How does a small helical protein grip a surface that mixes exposed strand backbone with scattered hydrophobic and charged side chains? That was the problem posed by this site on a DUF3509 domain-containing protein from Pseudomonadaceae, where strands, loops and helices lie close together. A structure prediction model supplied every structure and binding outcome described here, and none was measured.

Target sequence: MAEPLKFTDANTIIKGAFQPMLCAMTAQDQATFNVEVYAPNGTALLQRRIARVDLLDNSLLEAFICDSRARIERATHERLDWQVRYTRAS

Starting minibinder, 94 residues: SKSERRKKILLELISKLKKMSAKERQKKFQEYIKQGKPDDVLDLFPIANSLVNLIRKGSSKKEIRDFLELQKEAHGWDFPIESFDEIIKALEAN

Folding the sequences together gives this model.
């Protein structure tokens, strides 16, 4: 059976996924995390929640990151140069 | 130690943020980001802000301790249990 992500690994992945933007993670409760993304100038770009089970699953975590990036780009009307590249089939 | 520095930063942020409204705390965070505060300060700010929110809404000591344990697990902190008591005491101080 493949080992799921540990919290510290998942936390590292998601916080790095939005660089150069700041990603702030707070465990909301045992089931969810609050994810906030900020531009370097302090502008708030995104606030979402992710379920604990999604955060600890590589595929679901990647899907959340890619969807979140798309939301930010749509809201800012810009294509952003994310430091970490993800390739998703959709 | 990293544990002691983390505790010191949390206690300082709690002291500062307890004097602010939720709106003021959010604005302060955005200012800290713009100012380029150190990564450990920026990482701990949302935690301190959440702790202040919890005490403001009347959360019990157990609820606050549970929150701290969740953050410790999520961020891989090496906090001794005594540090949680110190943080809770700071939140409860006037």
């Amino acid at each position: 059976m493949a080992e799921p992500l540990k919290f510290t690994d998942a936390n590292t992945i998601i916080k790095g996924a939005f660089q150069p933007m700041l990603c702030a993670m707070t465990a909301q409760d045992q089931a969810t995390f609050n994810v906030e993304v900020y531009a370097p100038n302090g502008t708030a770009l995104l606030q979402r929640r992710i379920a604990r089970v999604d955060l600890l699953d590589n595929s679901l975590l990647e899907a959340f990151i890619c969807d979140s990036r798309a939301r930010i780009e749509r809201a800012t009307h810009e294509r952003l140069d994310w430091q970490v590249r993800y390739t998703r089939a959709s | 130690s990293k544990s002691e520095r983390r505790k010191k930063i949390l206690l300082e942020l709690i002291s500062k943020l307890k004097k602010m409204s939720a709106k003021e705390r959010q604005k302060k965070f955005q200012e800290y980001i713009k100012q380029g505060k150190p990564d450990d300060v920026l990482d701990l700010f949302p935690i301190a802000n959440s702790l202040v929110n919890l005490i403001r809404k009347g959360s019990s000591k157990k609820e606050i301790r549970d929150f701290l344990e969740l953050q410790k697990e999520a961020h891989g902190w090496d906090f001794p249990i005594e540090s949680f008591d110190e943080i809770i005491k700071a939140l409860e101080a006037n």

At the outset, binder helix 2 lay against target L22, Y38 and the P40 to G42 loop. Helix 3 met target K15 and T26, while helix 4 followed the target strand from M25 to D29 and reached target F7, N11, F33 and R52. Each step was made on the working design, the best sequence up to that point. Residues below belong to the binder unless marked as the target's.

Step 1 combined F29R, K34Q and S50A. F29 had rested on target L22 and Y38, K34 had touched target N41, and S50 had grazed target T26. Predicted binding was reduced, and the mutations were dropped. R29 formed a salt bridge with target E36 and a hydrogen bond to target Y38 but left target L22, while Q34 bonded to the backbone of target N41. A50 made no steady contact. The new polar bonds may not have repaid the lost packing and the loss, farther away, of the salt bridge from E73 to target R52.

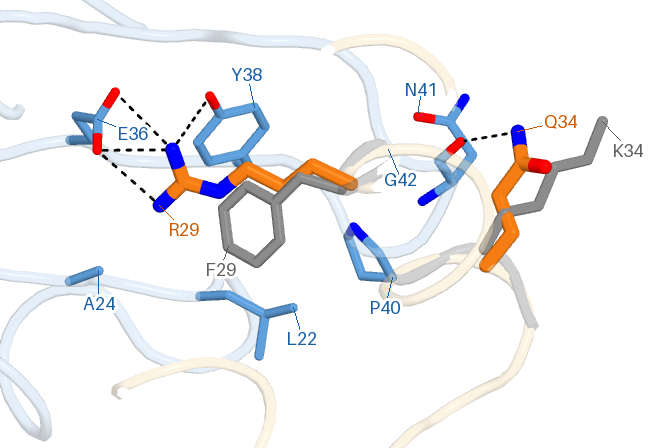
F29R and K34Q near target L22, E36, Y38 and N41, with old side chains in gray, new ones in orange and target residues in blue. Only one of the repeated predictions is pictured each time, with dashes for its possible hydrogen bonds; the text follows the consensus of the predictions, so the two can differ.

Step 2 was Q30N, shortening a glutamine that lay against target G42 and hydrogen-bonded to its backbone. The variant scored below the working design. N30 still touched target G42, but the hydrogen bond was gone, probably because an amide with one less methylene could not reach it.

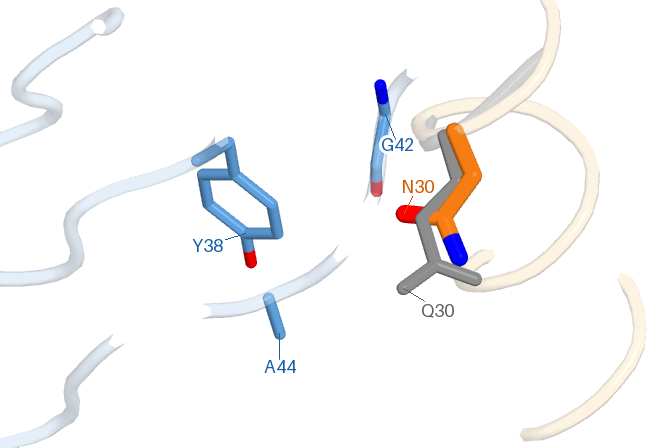
Q30N beside target Y38, G42 and A44.

In step 3, P46A replaced a helix 3 proline that only brushed target A24 and T26. Predicted binding was greatly reduced. A46 kept just a faint contact with target T26. Although D39 and D43 gained contacts, I47 left target T26, I33 left target P40, and Q26 lost its hydrogen bond to target Y38. A smaller residue may have let the helix settle differently, but the local contacts did not explain so large an effect.

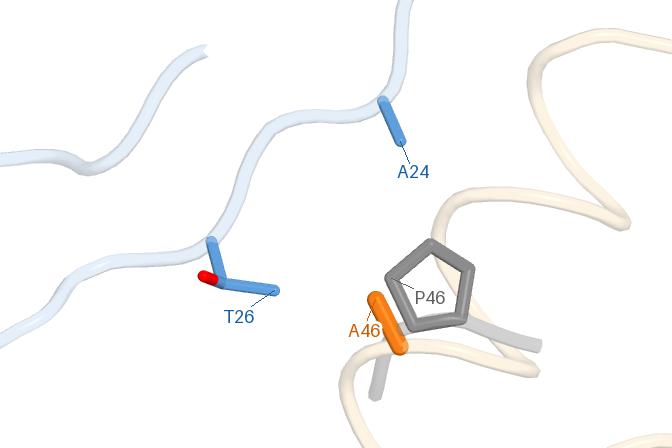
P46A facing target A24 and T26.

Step 4 paired Q30N with K34L, changing the residues that met target G42 and N41, respectively. This variant was predicted to bind much more weakly than the working design. Both new side chains still touched the loop, but the hydrogen bond to target G42 was lost, as was the one from the A74 backbone to target N11. Since Q30N alone had cost less, leucine probably added a penalty, perhaps by placing a nonpolar group against a polar loop.

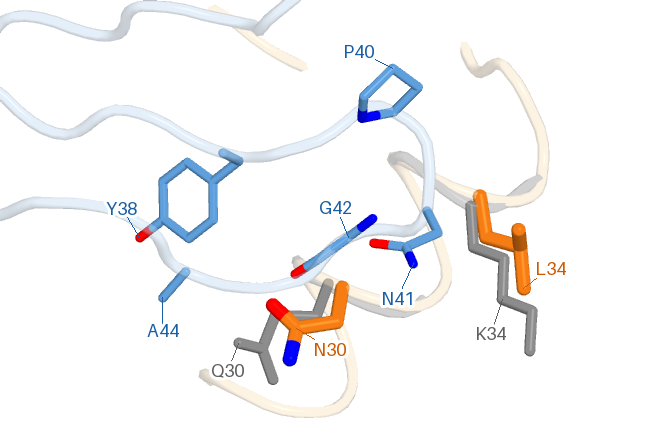
Q30N and K34L along target P40, N41 and G42.

Step 5 brought F29Y, Q30P and I33Y into helix 2. F29 and I33 had shared target L22 and Y38, I33 had also covered target P40 and G42, and Q30 had bonded to the loop backbone. The combination scored below the working design. The binder shifted, leaving Y29 on target Y38, Y33 on target L22, and P30 against target L22, P40 and G42. Proline cannot donate the lost hydrogen bond, and tyrosine may have been too bulky for the space isoleucine had filled, though neither effect was isolated.

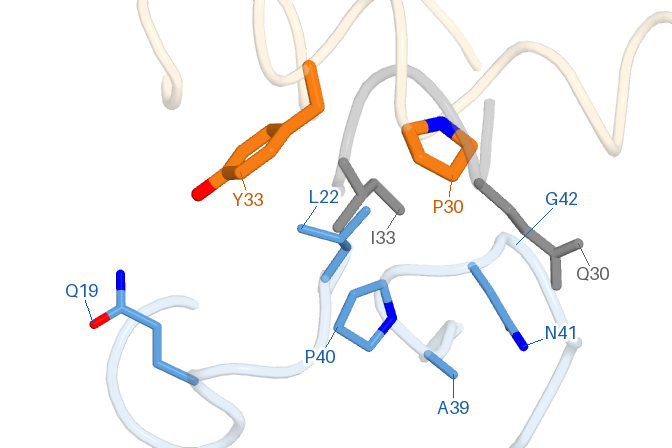
I33Y and Q30P near target L22, P40 and G42, with the old binder laid onto the new pose.

Step 6 introduced D43P and P46I. D43 had formed a salt bridge with target K15, and P46 had skimmed target A24 and T26. Predicted binding was sharply reduced. P43 sat on target A24 and I46 on target T26, but the salt bridges to target K15 and R52 both disappeared. Removing the acidic partner of that lysine was a plausible cause, although the isoleucine could also have contributed.

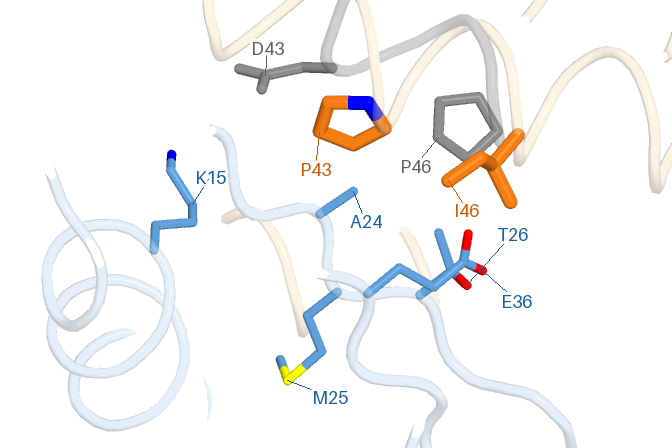
P46I and D43P opposite target K15, A24, M25 and T26.

Step 7 comprised Q30R, D40E and E73D. Q30 had bonded to target G42, D40 had no steady partner, and E73 had leaned on target F7 while pairing with target R52. The variant was predicted to bind more weakly. R30 touched target G42 without a hydrogen bond, and neither E40 nor D73 held a lasting contact. Aspartate kept the charge of E73 yet lost its partners, which suggested that reach mattered there.

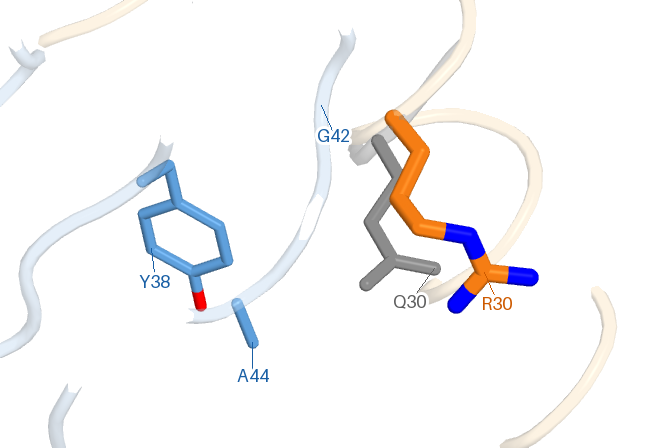
Q30R next to target Y38, G42 and A44.

Step 8 joined S50L, at the serine that grazed target T26, with E73G, at the glutamate that met target F7 and R52. It scored below the working design. L50 settled on target T26 while F67 lost its contact there, and G73 had no side chain to offer. The leucine seemed merely to exchange one contact for another, leaving the missing salt bridge uncompensated.

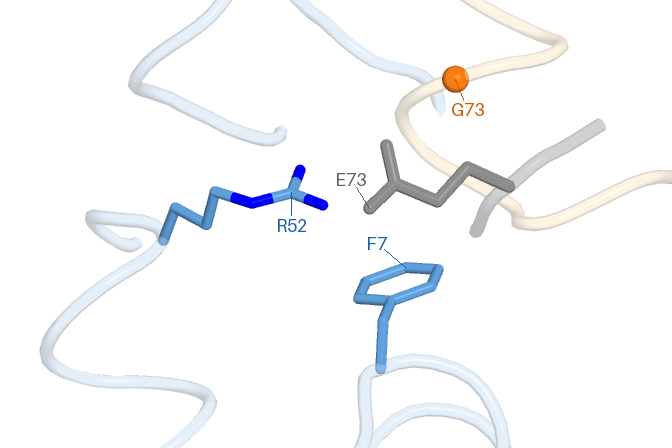
E73G across from target F7 and R52.

Step 9 tested L70E, at a leucine lying against target D29 and Q30. Predicted binding was reduced. E70 made a salt bridge with target R52 but gave up the leucine's packing, and I33 and A74 lost touch with target L22 and F33, respectively. The added ion pair was apparently worth less than the contacts it displaced.

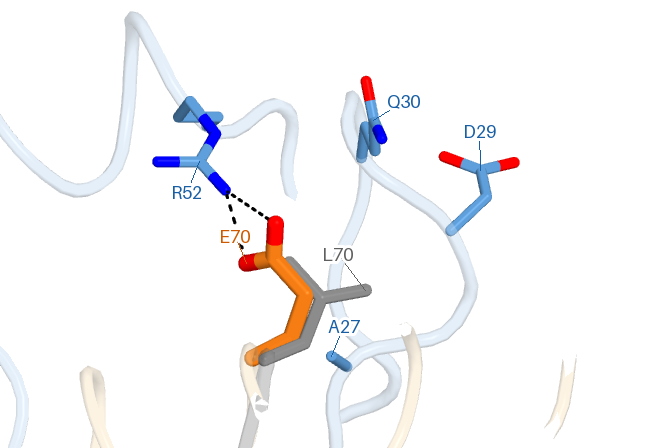
L70E among target A27, D29, Q30 and R52.

In step 10, E73W put a large aromatic group in place of the glutamate that engaged target F7 and R52. The mutant was predicted to bind more weakly. W73 lay against target R52 but not target F7, and the A74 backbone lost its bond to target N11. Tryptophan can pack well on arginine, but here that seemed a poor substitute for an opposite charge.

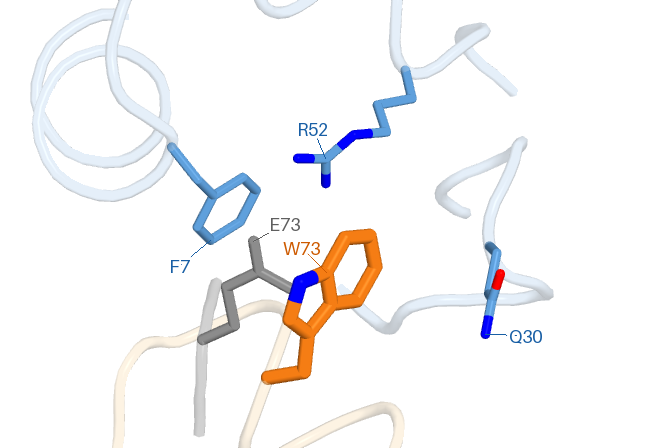
E73W with target F7, Q30 and R52.

Step 11 combined F29V, Q71L and E73K. F29 had covered target L22 and Y38, Q71 had hydrogen-bonded to the backbone of target A27, and E73 had paired with target R52. The variant scored far below the working design. In a shifted pose, V29 kept only target Y38, L71 had no steady contact, and K73 just brushed target T8. New helix 3 contacts included a bond from S50 to target A27. Less hydrophobic bulk, a missing amide and a reversed charge could each have contributed to the decline.

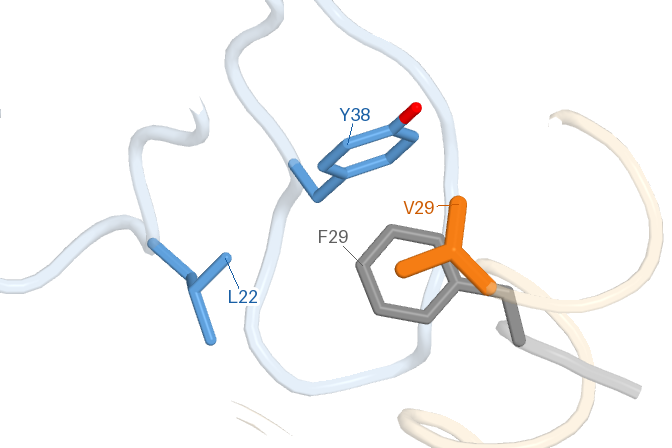
F29V beside target L22 and Y38.

Step 12 made I47N, S50F and H75L. I47 had rested on target T26, S50 had lightly touched it, and H75 had hydrogen-bonded to the backbone of target M25. Predicted binding was greatly reduced. The binder could not be placed reliably on the target, so no new contacts could be read. Leucine cannot make the histidine's hydrogen bond, but blaming it over the other mutations would be conjecture.

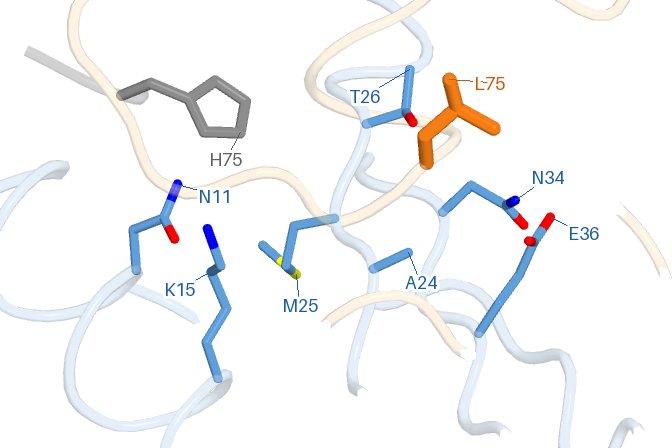
H75L near target N11, K15, M25 and T26, with the variant laid onto the earlier design's pose.

Step 13 was E73I, a branched hydrophobic replacement for the partner of target F7 and R52. It scored below the working design, which was still the starting sequence. I73 held neither partner, and the bond from A74 to target N11 was lost. Like aspartate, glycine, tryptophan and lysine before it, isoleucine failed to preserve the salt bridge, suggesting that this position needed both the length and the charge of glutamate.

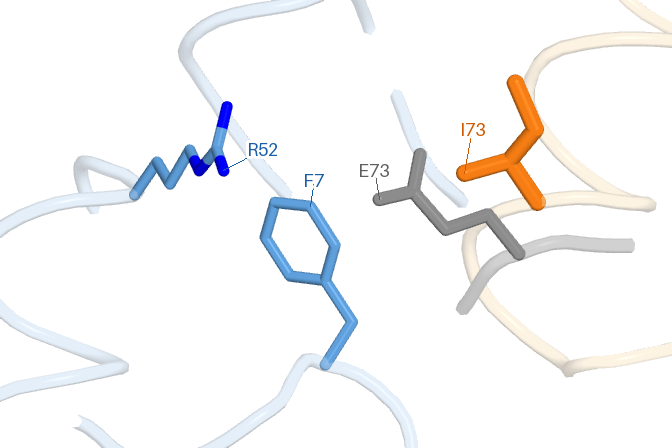
E73I facing target F7 and R52.

Step 14 was Q71N, shortening a glutamine that lay against target A27 and hydrogen-bonded to its backbone. Predicted binding was improved, and the variant became the working design. N71 made the same contacts, so these alone did not explain the gain. Where a shorter amide can still reach its partner, it may give up less freedom of motion on binding. At position 30, by contrast, the same shortening had broken the hydrogen bond.

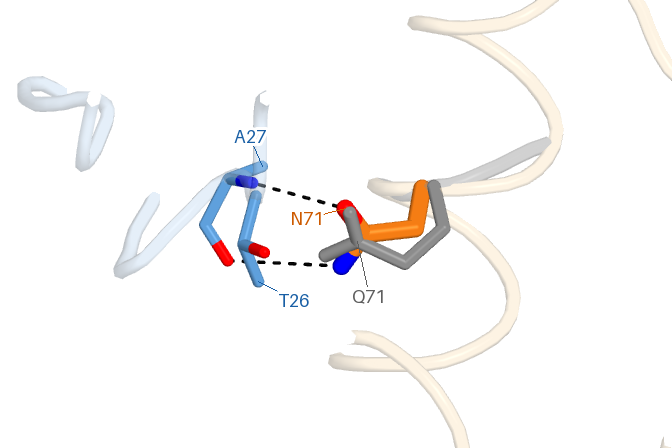
Q71N alongside target T26 and A27.

Step 15 added E69K, L70A and A74Y to the N71 design. E69 had no steady partner, L70 touched target A27, D29 and Q30, and A74 met target F7 and F33 while its backbone bonded to target N11. The variant was predicted to bind more tightly, and all three mutations were carried forward. Y74 nestled among target F7, N11, M25, F33 and L55 and hydrogen-bonded to target N11. A70 retained only target D29, and K69 stayed off the interface. The likeliest source of the gain was tyrosine filling a largely hydrophobic pocket that alanine had only bordered, though it was never tested alone.

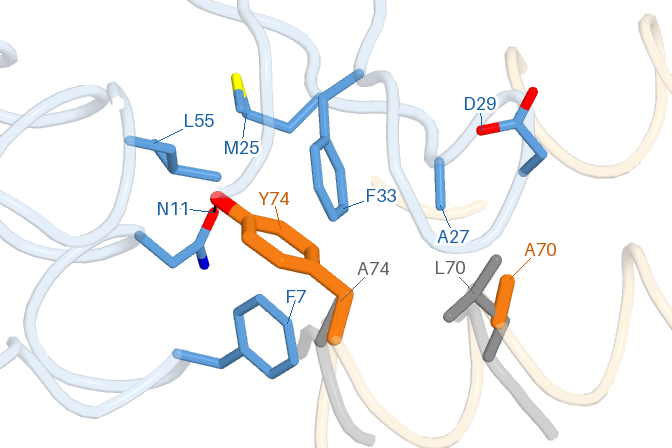
A74Y and L70A with target F7, N11, M25, D29, F33 and L55.

Step 16 introduced P46V and P80L. P46 had only glancing contact with target A24 and T26, and P80, in helix 5, had no steady contact. The pair scored above the working design and was kept. V46 packed against target T26, D43 gained a hydrogen bond to the backbone of target M25, and D39 reached target K15, while F67 left target T26. L80 stayed off the interface. Valine may have supplied packing that alanine could not, since the D39 and D43 contacts had also appeared with P46A. Isoleucine had packed here too, but in company with D43P, and an indirect effect of P80L could not be excluded.

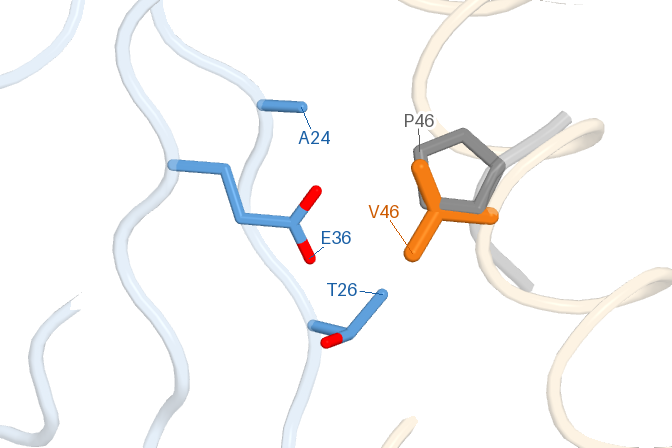
P46V near target A24, T26 and E36.

The best design overall came from step 16 and carried P46V, E69K, L70A, Q71N, A74Y and P80L. It was predicted to bind far more tightly than the starting design, and its interface was modelled with confidence.

Final sequence: SKSERRKKILLELISKLKKMSAKERQKKFQEYIKQGKPDDVLDLFVIANSLVNLIRKGSSKKEIRDFLKANKEYHGWDFLIESFDEIIKALEAN

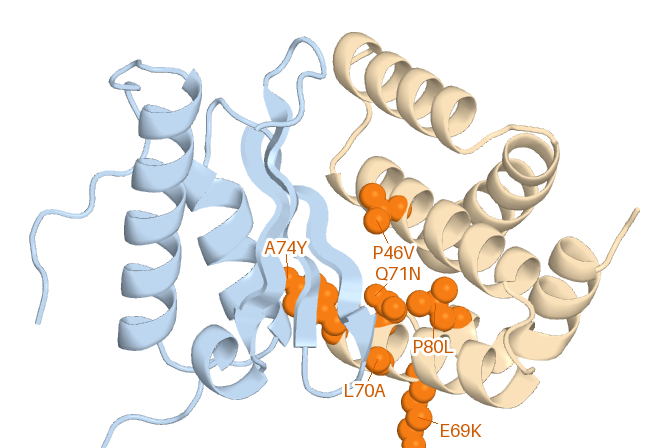
The whole final complex, with the target in pale blue, the binder in pale orange and the side chains that differ from the start as orange spheres.

Taken together, the predictions favored a binder that offered hydrogen bonds to the exposed strand and covered the hydrophobic patches on either side. Along the strand, that meant a short amide at 71 for the backbone of target A27, with H75 and D43 serving the backbone of target M25. On one flank, F29 and I33 covered the patch around target L22 and Y38, and Q30 and K34 met the adjoining loop. On the other, the favored design placed tyrosine at 74 among target F7, M25, F33 and L55. It also set valine at 46 against target T26, although both choices were supported only in combination with other mutations. Acidic residues at 43 and 73 answered target K15 and R52, with the clearest evidence for glutamate at 73.

The predictions argued against shortening Q30, putting alanine at 46 or glutamate at 70, and replacing E73. Less directly, they disfavored proline at 30 or 43 and leucine at 34, 71 or 75. New salt bridges did not improve predicted binding when they came at the expense of existing packing.